Improving a minibinder against a ketosteroid isomerase-related protein

The target is a ketosteroid isomerase-related protein from Actinomycetes.

Target sequence: MTTESSKTLALDFLQHHLASDQWILDNVHDDFEMSYEHDPGTFPRAGMPPLSKANLRSFGETARAIWGTGEGAVRQTPYGLVIAEGDHVAVQVFVTGTTPGGKQLNNRTAFFFEIKDGQVHRVRLHEDTAYIMKNWGDEVEDLDDNRVE

Starting binder sequence: SEEEEFDKFLKKMAKRIKKYIKRKVGIPDVTVTPHRTDDGYVIFKIKFKNIKKVFKIKIKIPENPLHPPIKYFFKLLIKKELIKVLKEIKKNL

Computed backbone of the complex, before any changes:
């Protein structure tokens, strides 16, 4: 697979994996793993087992239940460099959306991809954890976005 | 067990839902109880002492719901449905 084809597939992942279950079935390797690359002691989404392909599908289904696939959907928008070497791609991404409580989020992230057999094989995600903790609170028990205890 | 851990999570969410409703509605005697269905849903039943109608939040349980990214979105889905049912509750008060 060419470097340009790897870039295209990585960018397509960002556009489609939350919007289309069929896209995941067609373009994600059956041995897929996605991980959140942060200190597990301080960020609750880190250090857990990677998301399998089945987990990615469940995550996407849940996202669509929250936001749909249209105008109100969560968006993953490249904003900086898209760099590739062989079957590896790195891209800076804005993850934007509106919480059910109306809070607007714009999380700056970095996605690292590995492509295998023309399919997305590995994804490693780095998030702005300070942004997430400040704006969502890592008090995972709070259902009210406007409340901080 | 994994099932016990999830039931504990659902009870926690029920307590948070109760707290949220009490704050938004101002009626002190509300109970919220979770119930898992055989076909893969959770129902949070919401009852007020002096109102006959039982309000419900019904949510499909995602696969591997305690996996942190999935758990996080599951909480958001609970919040979305809670906002909807709160509108229904306010209409019936």
């Amino acid at each position: 697979m060419t470097t340009e084809s790897s870039k295209t597939l990585a960018l397509d992942f960002l556009q489609h994996h939350l919007a289309s279950d069929q896209w995941i079935l067609d373009n994600v390797h059956d041995d897929f793993e996605m991980s959140y690359e942060h200190d597990p002691g301080t960020f609750p989404r880190a250090g857990m087992p990677p998301l399998s392909k089945a987990n990615l599908r469940s995550f996407g289904e849940t996202a669509r239940a929250i936001w749909g696939t249209g105008e109100g959907a969560v968006r993953q928008t490249p904003y900086g460099l898209v760099i590739a070497e062989g079957d590896h791609v790195a891209v800076q991404v804005f993850v934007t959306g509106t919480t059910p409580g109306g809070k607007q989020l714009n999380n700056r992230t970095a996605f690292f991809f590995e492509i295998k057999d023309g399919q997305v094989h590995r994804v490693r995600l780095h998030e702005d954890t300070a942004y997430i903790m400040k704006n969502w609170g890592d008090e995972v028990e709070d259902l009210d976005d406007n409340r901080v205890e | 067990s994994e099932e016990e851990e999830f039931d504990k999570f659902l009870k926690k969410m029920a307590k948070r839902i109760k707290k949220y409703i009490k704050r938004k509605v101002g009626i002190p005697d509300v109970t919220v109880t979770p119930h898992r269905t055989d076909d893969g849903y959770v129902i949070f039943k919401i009852k007020f002492k002096n109102i006959k109608k039982v309000f419900k939040i019904k949510i499909k349980i995602p696969e591997n719901p305690l996996h942190p990214p999935i758990k996080y979105f599951f909480k958001l889905l609970i919040k979305k449905e809670l906002i909807k049912v709160l509108k229904e509750i306010k209409k019936n008060l």

All structures and binding outcomes here are computed predictions, and none has been tested by experiment.

1. The starting design serves as the parent until a candidate improves on it. The first candidate changes binder leucine 77 to threonine, at a position in the second helix that rests against target Ala65 and Ile66. Predicted affinity is far lower, and the mutation is discarded. No reliable pose emerges, so the new contacts are unknown. Threonine is shorter and more polar, and probably covers this nonpolar patch poorly.

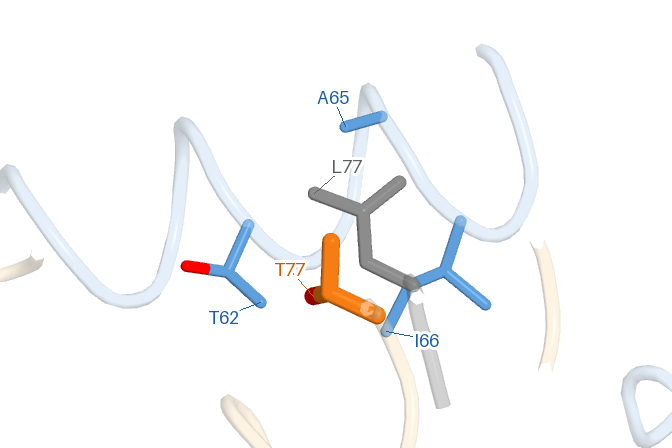
Leucine 77 to threonine near target Thr62, Ala65 and Ile66, with the old side chain gray, the new one orange and target residues blue. Only one of the repeated predictions is pictured each time, with dashes for its possible hydrogen bonds; the description keeps to bonds found in a majority of the models.

2. Tyrosine 72 to aspartate replaces a ring in the second helix that touches target Trp136. Predicted binding is about the same, so the parent stays. Asp72 forms a salt bridge with target Arg45, while binder Lys79 trades its packing against target Pro100 and Leu143 for a salt bridge with Glu139. The added charge pairing may offset the lost nonpolar contact.

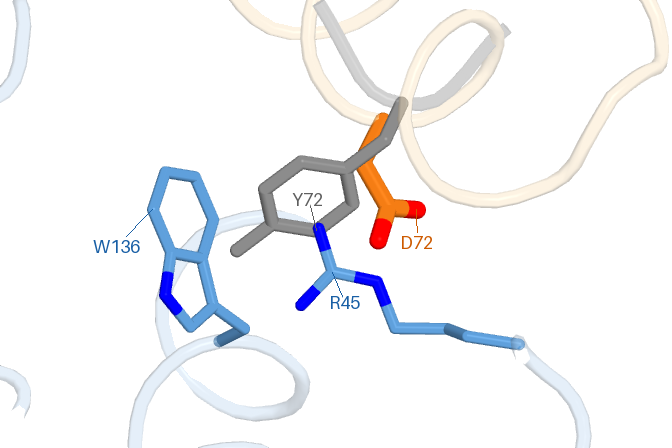
Tyrosine 72 to aspartate, with target Arg45 and Trp136.

3. This candidate combines proline 68 to phenylalanine with leucine 82 to tryptophan. Pro68 begins the second helix against target Arg45 and Met48, and Leu82, farther along, grazes target Leu143. The pair is expected to hurt and is dropped. Phe68 reaches target Tyr36, Phe43, Arg45 and Ile132, and Trp82 lies against Leu143, but binder His67, Tyr72 and Lys79 lose target Leu51, Trp136 and Pro100, respectively. The larger rings may unsettle their neighbors, though neither can be blamed alone.

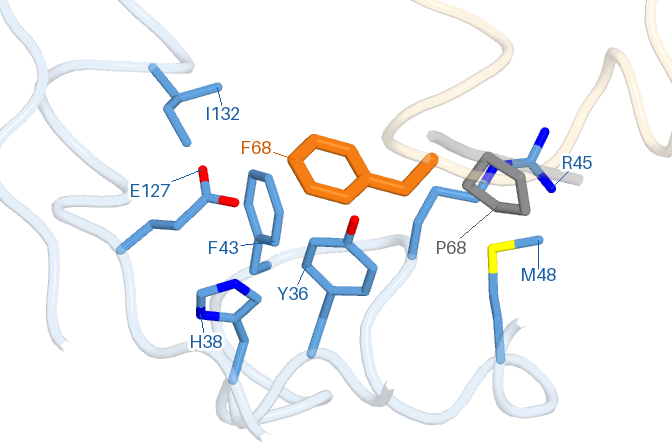
Proline 68 to phenylalanine, with target residues including Tyr36, Phe43, Arg45, Met48 and Ile132.

4. Proline 62 to asparagine alters a binder loop residue that only brushes target Ser58 and Thr62. The candidate comes out behind in the prediction and is set aside. Asn62 contacts Ser58 and hydrogen bonds to Thr62, but neighboring binder Glu63 loses its backbone hydrogen bond to Ser58. Proline's rigidity may hold the loop in a shape worth more than the new bond.

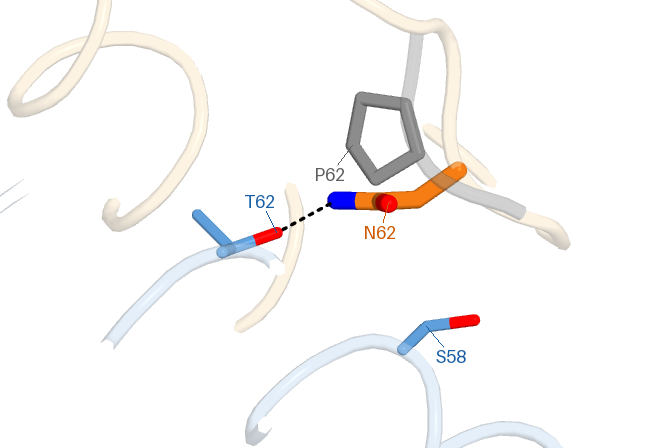
Proline 62 to asparagine beside target Ser58 and Thr62.

5. Histidine 67 to leucine is paired with leucine 77 to phenylalanine. In the loop, His67 touches target Met48 and Leu51 and hydrogen bonds to the backbone of Pro49, while Leu77 meets target Ala65 and Ile66. The result is a poorer predicted binder, and the parent stands. Leu67 contacts target Leu51 and Asn55, and Phe77 keeps the old partners. The cost could lie in the hydrogen bond, which leucine's side chain cannot make, or in extra bulk at position 77.

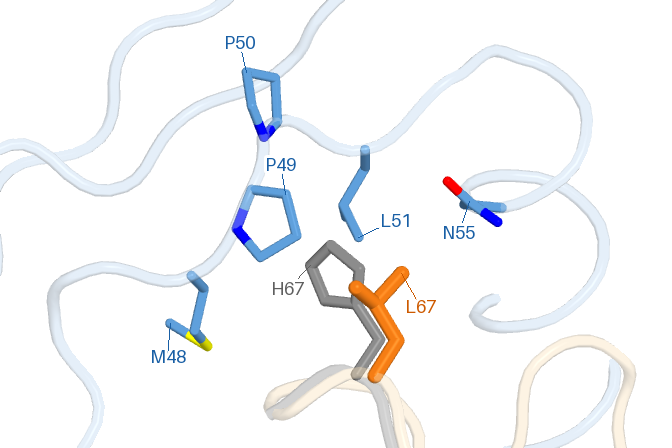
Histidine 67 to leucine, with target Met48, Pro49, Pro50, Leu51 and Asn55.

6. In the binder's first helix, arginine 23 to histidine replaces a residue that forms a salt bridge with target Asp144. Predicted affinity is essentially unchanged, and arginine is retained. His23 makes no lasting target contact, which suggests that the bridge contributes little, as is common for charge pairs exposed to water.

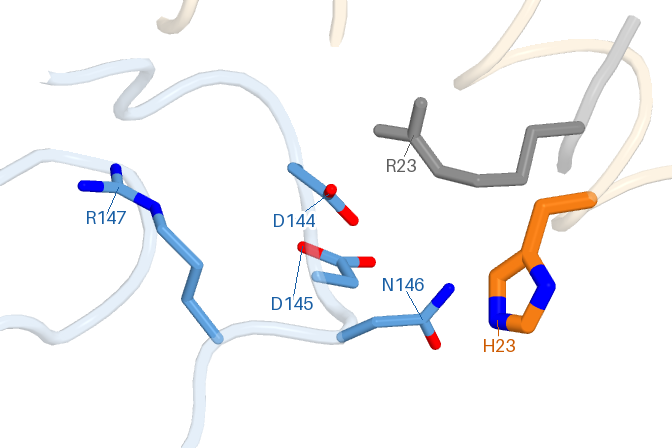
Arginine 23 to histidine near target Asp144, Asp145, Asn146 and Arg147.

7. Lysine 79 to tyrosine and isoleucine 83 to leucine both fall in the second helix. Lys79 lies against target Pro100 and Leu143 and hydrogen bonds to the Leu143 backbone, while Ile83 touches Pro100. This candidate is predicted to bind better and becomes the parent. Tyr79 contacts target Pro100, Glu139 and Leu143, and Leu83 stays on Pro100. Binder Tyr72 gains target Val140, although binder Arg16 loses its packing against Glu141. The ring plausibly offers a broader, firmer surface than lysine, but the gain belongs to the pair.

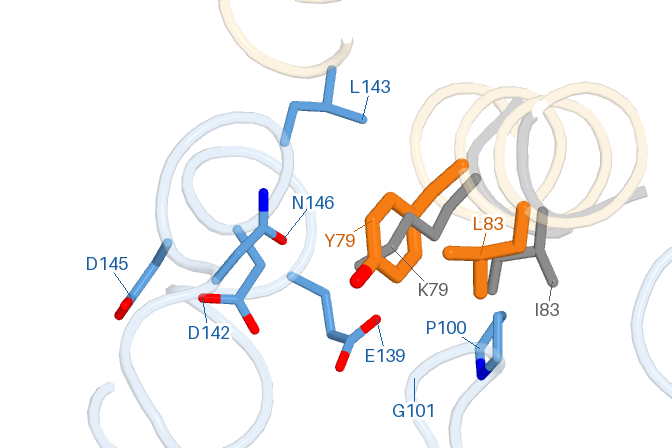
Lysine 79 to tyrosine and isoleucine 83 to leucine, with target residues including Pro100, Glu139 and Leu143.

8. The next candidate carries lysine 19 to asparagine and tyrosine 79 to tryptophan. Lys19, in the first helix, touches target Asp144, and Tyr79 spans target Pro100, Glu139 and Leu143. Predicted affinity is much lower, so neither mutation is kept. Asn19 has no stable partner, and Trp79 merely skims target Gly101. The larger ring may not fit where tyrosine sits, though this candidate does not separate the two effects.

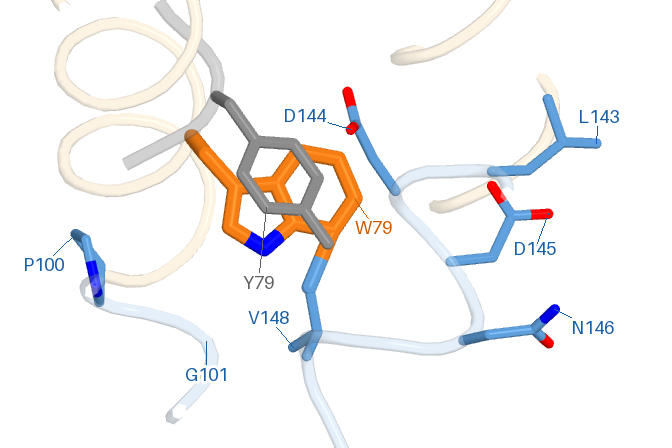
Tyrosine 79 to tryptophan, with target residues including Pro100, Gly101 and Leu143.

9. Isoleucine 70 to leucine modifies a side chain early in the second helix that rests on target Asn55 and Phe59. The candidate falls far behind in the prediction, and isoleucine stays. Leu70 keeps both partners and adds target Leu51, so the contacts do not explain the loss. Isoleucine branches closer to the backbone, and that shape may suit this site more closely.

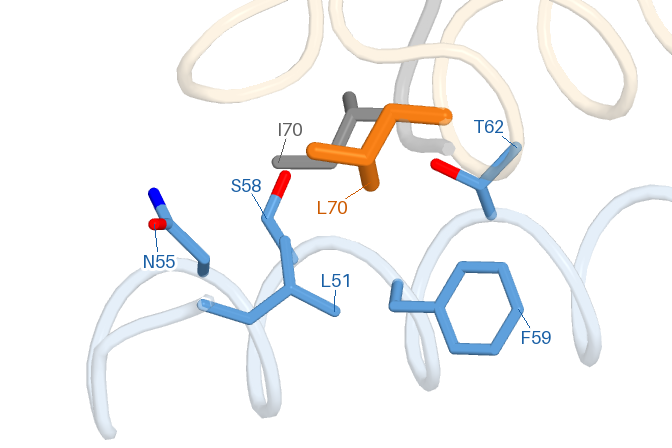
Isoleucine 70 to leucine among target Leu51, Asn55, Ser58, Phe59 and Thr62.

10. Lysine 60 to tyrosine accompanies tyrosine 79 to phenylalanine. Lys60, on the binder's third strand, forms a salt bridge with target Glu61, and Tyr79 meets target Pro100, Glu139 and Leu143. Together the mutations are expected to hurt badly, and both are rejected. Tyr60 hardly reaches Glu61, and Phe79 retains only Leu143. Loss of the charge pair, of the hydroxyl that may position the ring at 79, or of both could be responsible.

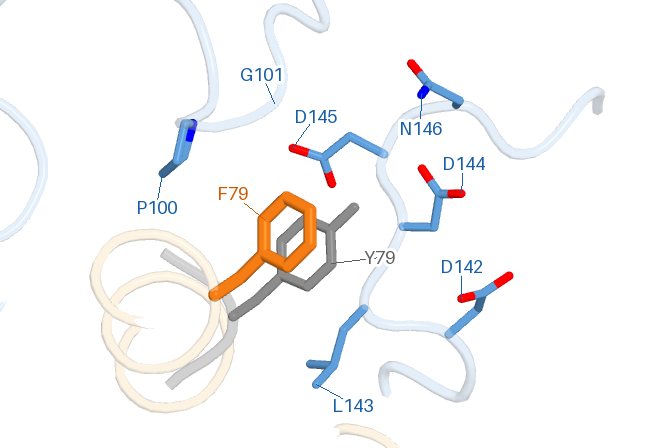
Tyrosine 79 to phenylalanine, with target residues including Pro100, Asp142 and Leu143.

11. Leucine 83 to glutamate places a charge where the binder touches target Pro100. This candidate is predicted to bind far worse, so leucine remains. Glu83 finds no steady partner, and binder Arg16, Lys75 and Leu76 lose target Leu143, Val140 and Trp136, respectively. A carboxylate is a poor match for proline's nonpolar ring, and losing this contact appears to loosen the surrounding interface.

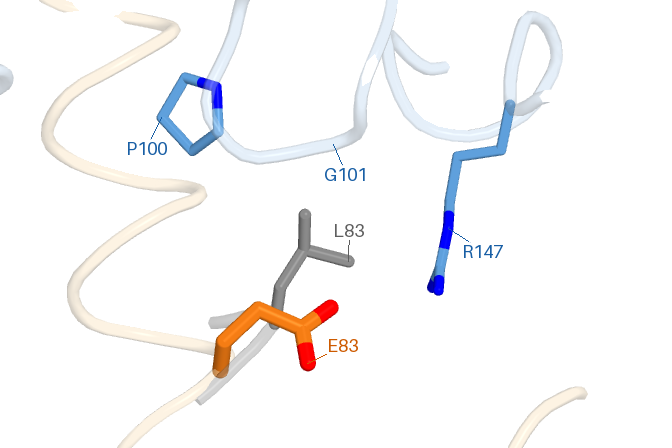
Leucine 83 to glutamate near target Pro100, Gly101 and Arg147.

12. The first helix receives lysine 19 to leucine and arginine 23 to threonine. In this parent, Lys19 touches target Asp144, and Arg23 lies near the like charge of target Arg147. Predicted affinity is lower, and the parent is unchanged. Leu19 only grazes target Glu149, and Thr23 makes no persistent contact. Removing positive charge beside this largely acidic stretch of the target may outweigh any relief from repulsion.

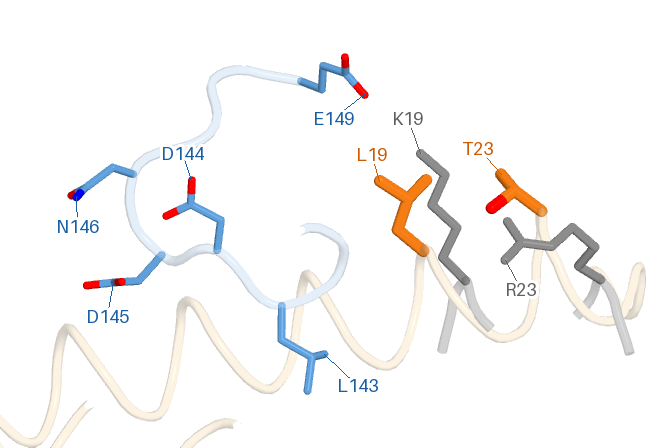
Lysine 19 to leucine and arginine 23 to threonine, with target residues including Asp144, Asp145 and Glu149.

13. Phenylalanine 73 to tyrosine and leucine 76 to phenylalanine enlarge neighbors on one face of the second helix. Phe73 contacts target Phe59, Thr62, Ala63, Ile66 and Trp67, while Leu76 contacts target Ile66, Trp67, Pro100, Trp136 and Glu139. The candidate is a much poorer predicted binder and is discarded. Tyr73 now reaches Trp136, and Phe76 reaches target Thr99 and Leu105, but the pose shifts. Binder Arg16, Pro69 and Ile70 lose target Leu143, Leu51 and Asn55, respectively. Extra bulk, or a hydroxyl in nonpolar surroundings, probably displaces the helix.

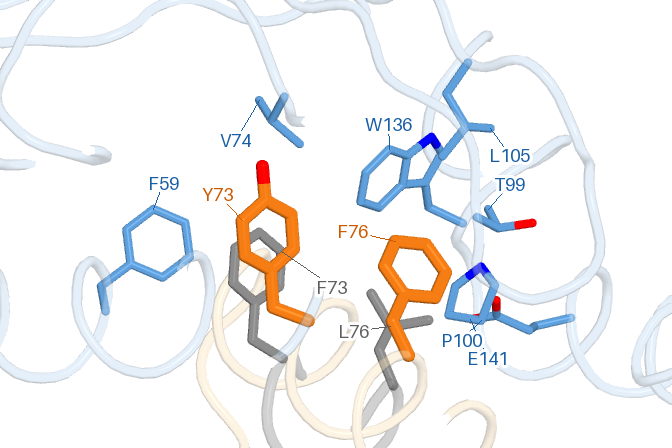
Phenylalanine 73 to tyrosine and leucine 76 to phenylalanine, with target residues including Phe59, Thr99, Pro100, Leu105 and Trp136.

14. Phenylalanine 73 to leucine puts an aliphatic side chain in place of the ring that sits among target Phe59, Thr62, Ala63, Ile66 and Trp67. The candidate comes out ahead in the prediction and becomes the parent. Leu73 keeps all those partners, and binder Asn64 gains a hydrogen bond to target Asn55. The smaller side chain may fill the site with less crowding and let the nearby loop settle.

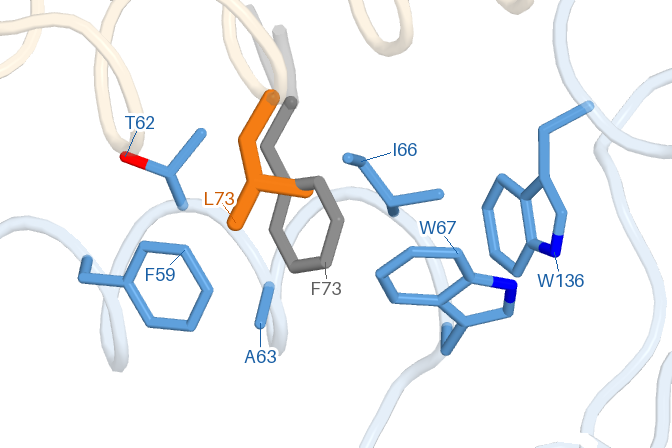
Phenylalanine 73 to leucine among target Phe59, Thr62, Ala63, Ile66, Trp67 and Trp136.

15. Leucine 76 to isoleucine changes the branching of a residue that now touches target Ile66, Trp67, Pro100, Trp136 and Val140. The candidate is about level with the parent in the prediction and is not adopted. Ile76 has the same partners, although binder Tyr72 loses Val140. This site seems to accept either shape at the same size.

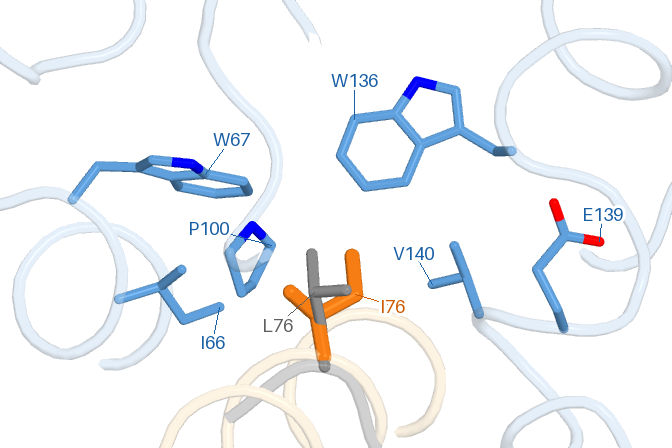
Leucine 76 to isoleucine, with target Ile66, Trp67, Pro100, Trp136, Glu139 and Val140.

16. Lysine 19 to asparagine is combined with leucine 76 to isoleucine. Lys19 forms a salt bridge with target Glu149 in this parent, and Leu76 occupies the nonpolar site just described. Predicted affinity hardly moves, so the parent stays. Asn19 has no steady contact, and Ile76 loses target Trp136 but holds its other partners. Since isoleucine alone is neutral, the bridge looks dispensable. That points toward Trp79 as the main liability in candidate 8, although the parent there differs.

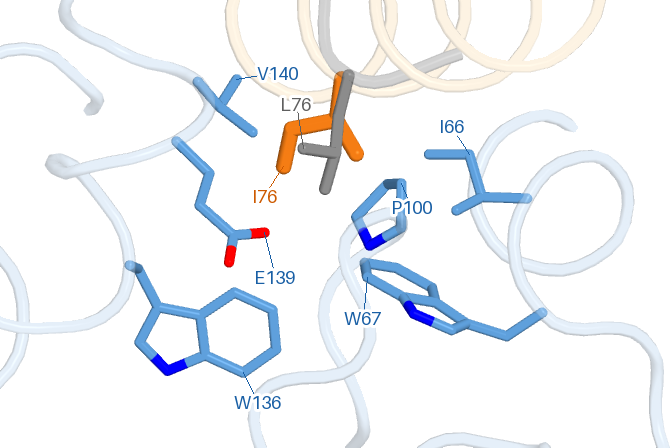
Leucine 76 to isoleucine, with target residues including Ile66, Trp67, Pro100 and Trp136.

17. Here lysine 19 to asparagine comes with glutamate 81 to histidine. Lys19 pairs with target Glu149, whereas Glu81, in the second helix, has no regular target contact. The mutations are expected neither to help nor to hurt, and are not carried forward. Asn19 just brushes Glu149, and His81 stays unengaged, again suggesting that this salt bridge matters little.

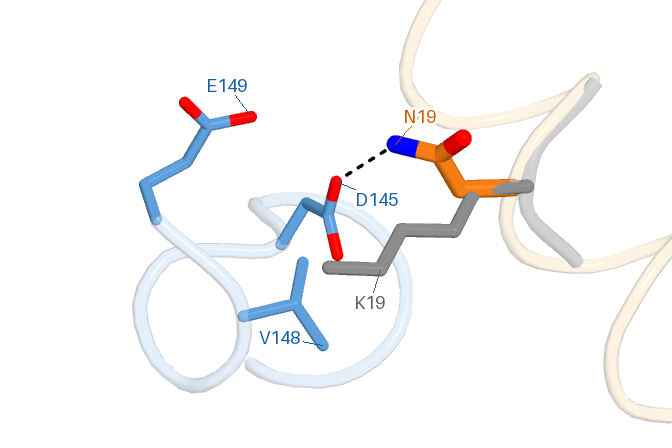
Lysine 19 to asparagine near target Asp145, Val148 and Glu149.

18. Isoleucine 70 to leucine joins leucine 76 to isoleucine. Ile70 rests on target Asn55 and Phe59, and Leu76 on target Ile66, Trp67, Pro100, Trp136 and Val140. The candidate is predicted to bind worse and is rejected. Leu70 adds target Leu51 and Ser58, while Ile76 loses Val140. Nearby, binder Asn64 loses its hydrogen bond to Asn55, and binder Pro68 and Pro69 leave target Met48, with Pro68 meeting Arg45 and Gly47 instead. Candidates 9 and 15 implicate Leu70, whose shape may disturb the start of the helix.

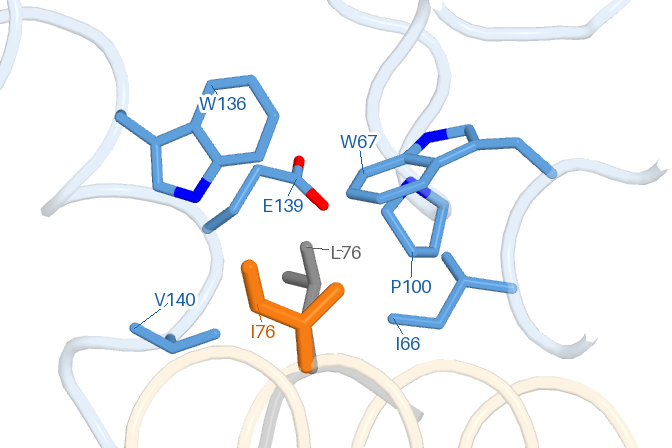
Leucine 76 to isoleucine, with target residues including Trp67, Pro100, Trp136 and Val140.

The best design is candidate 14, which carries lysine 79 to tyrosine, isoleucine 83 to leucine and phenylalanine 73 to leucine. It is predicted to bind far better than the starting design, and its interface is modelled with confidence.

Final binder sequence: SEEEEFDKFLKKMAKRIKKYIKRKVGIPDVTVTPHRTDDGYVIFKIKFKNIKKVFKIKIKIPENPLHPPIKYLFKLLIYKELLKVLKEIKKNL

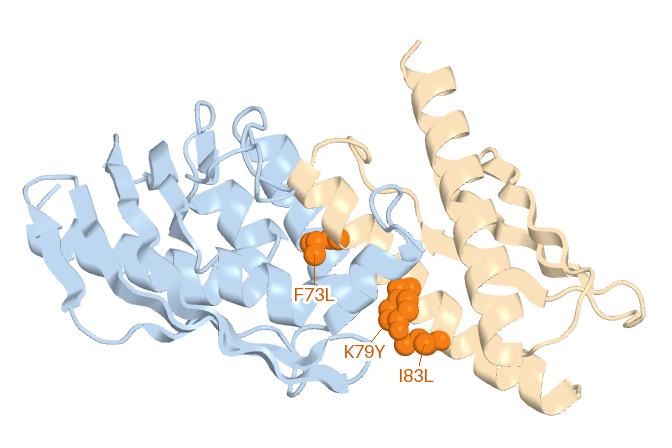
The whole final complex, with the target pale blue, the binder pale orange and the side chains that differ from the start as orange spheres.

The predictions favor a binder whose second helix presents medium-sized nonpolar side chains to the target surface around Phe59, Ile66, Trp67, Pro100 and Trp136. They prefer isoleucine at binder position 70 and leucine at 73 and 77, and accept either at 76. Tyrosine at 79 and leucine at 83 are favored as a pair, the first against target Glu139 and Leu143 and the second against Pro100. Binder Pro69, against target Tyr36 and Phe59, and binder Lys80, hydrogen bonded to the backbone of target Ala65 and Ile66, also line the interface but are never varied.

Around this core, the predictions favor keeping binder Pro62. They also support Lys60, His67 and Pro68, though only through paired mutations. The salt bridges from binder positions 19 and 23 appear individually dispensable, but replacing both residues with leucine and threonine is expected to hurt.

The mutations to avoid are threonine at 77, glutamate at 83 and leucine at 70, and probably also tryptophan or phenylalanine at 79 and added bulk at 73 and 76 together. On this target, higher predicted affinity seems to follow close fit more than side-chain size or added contacts.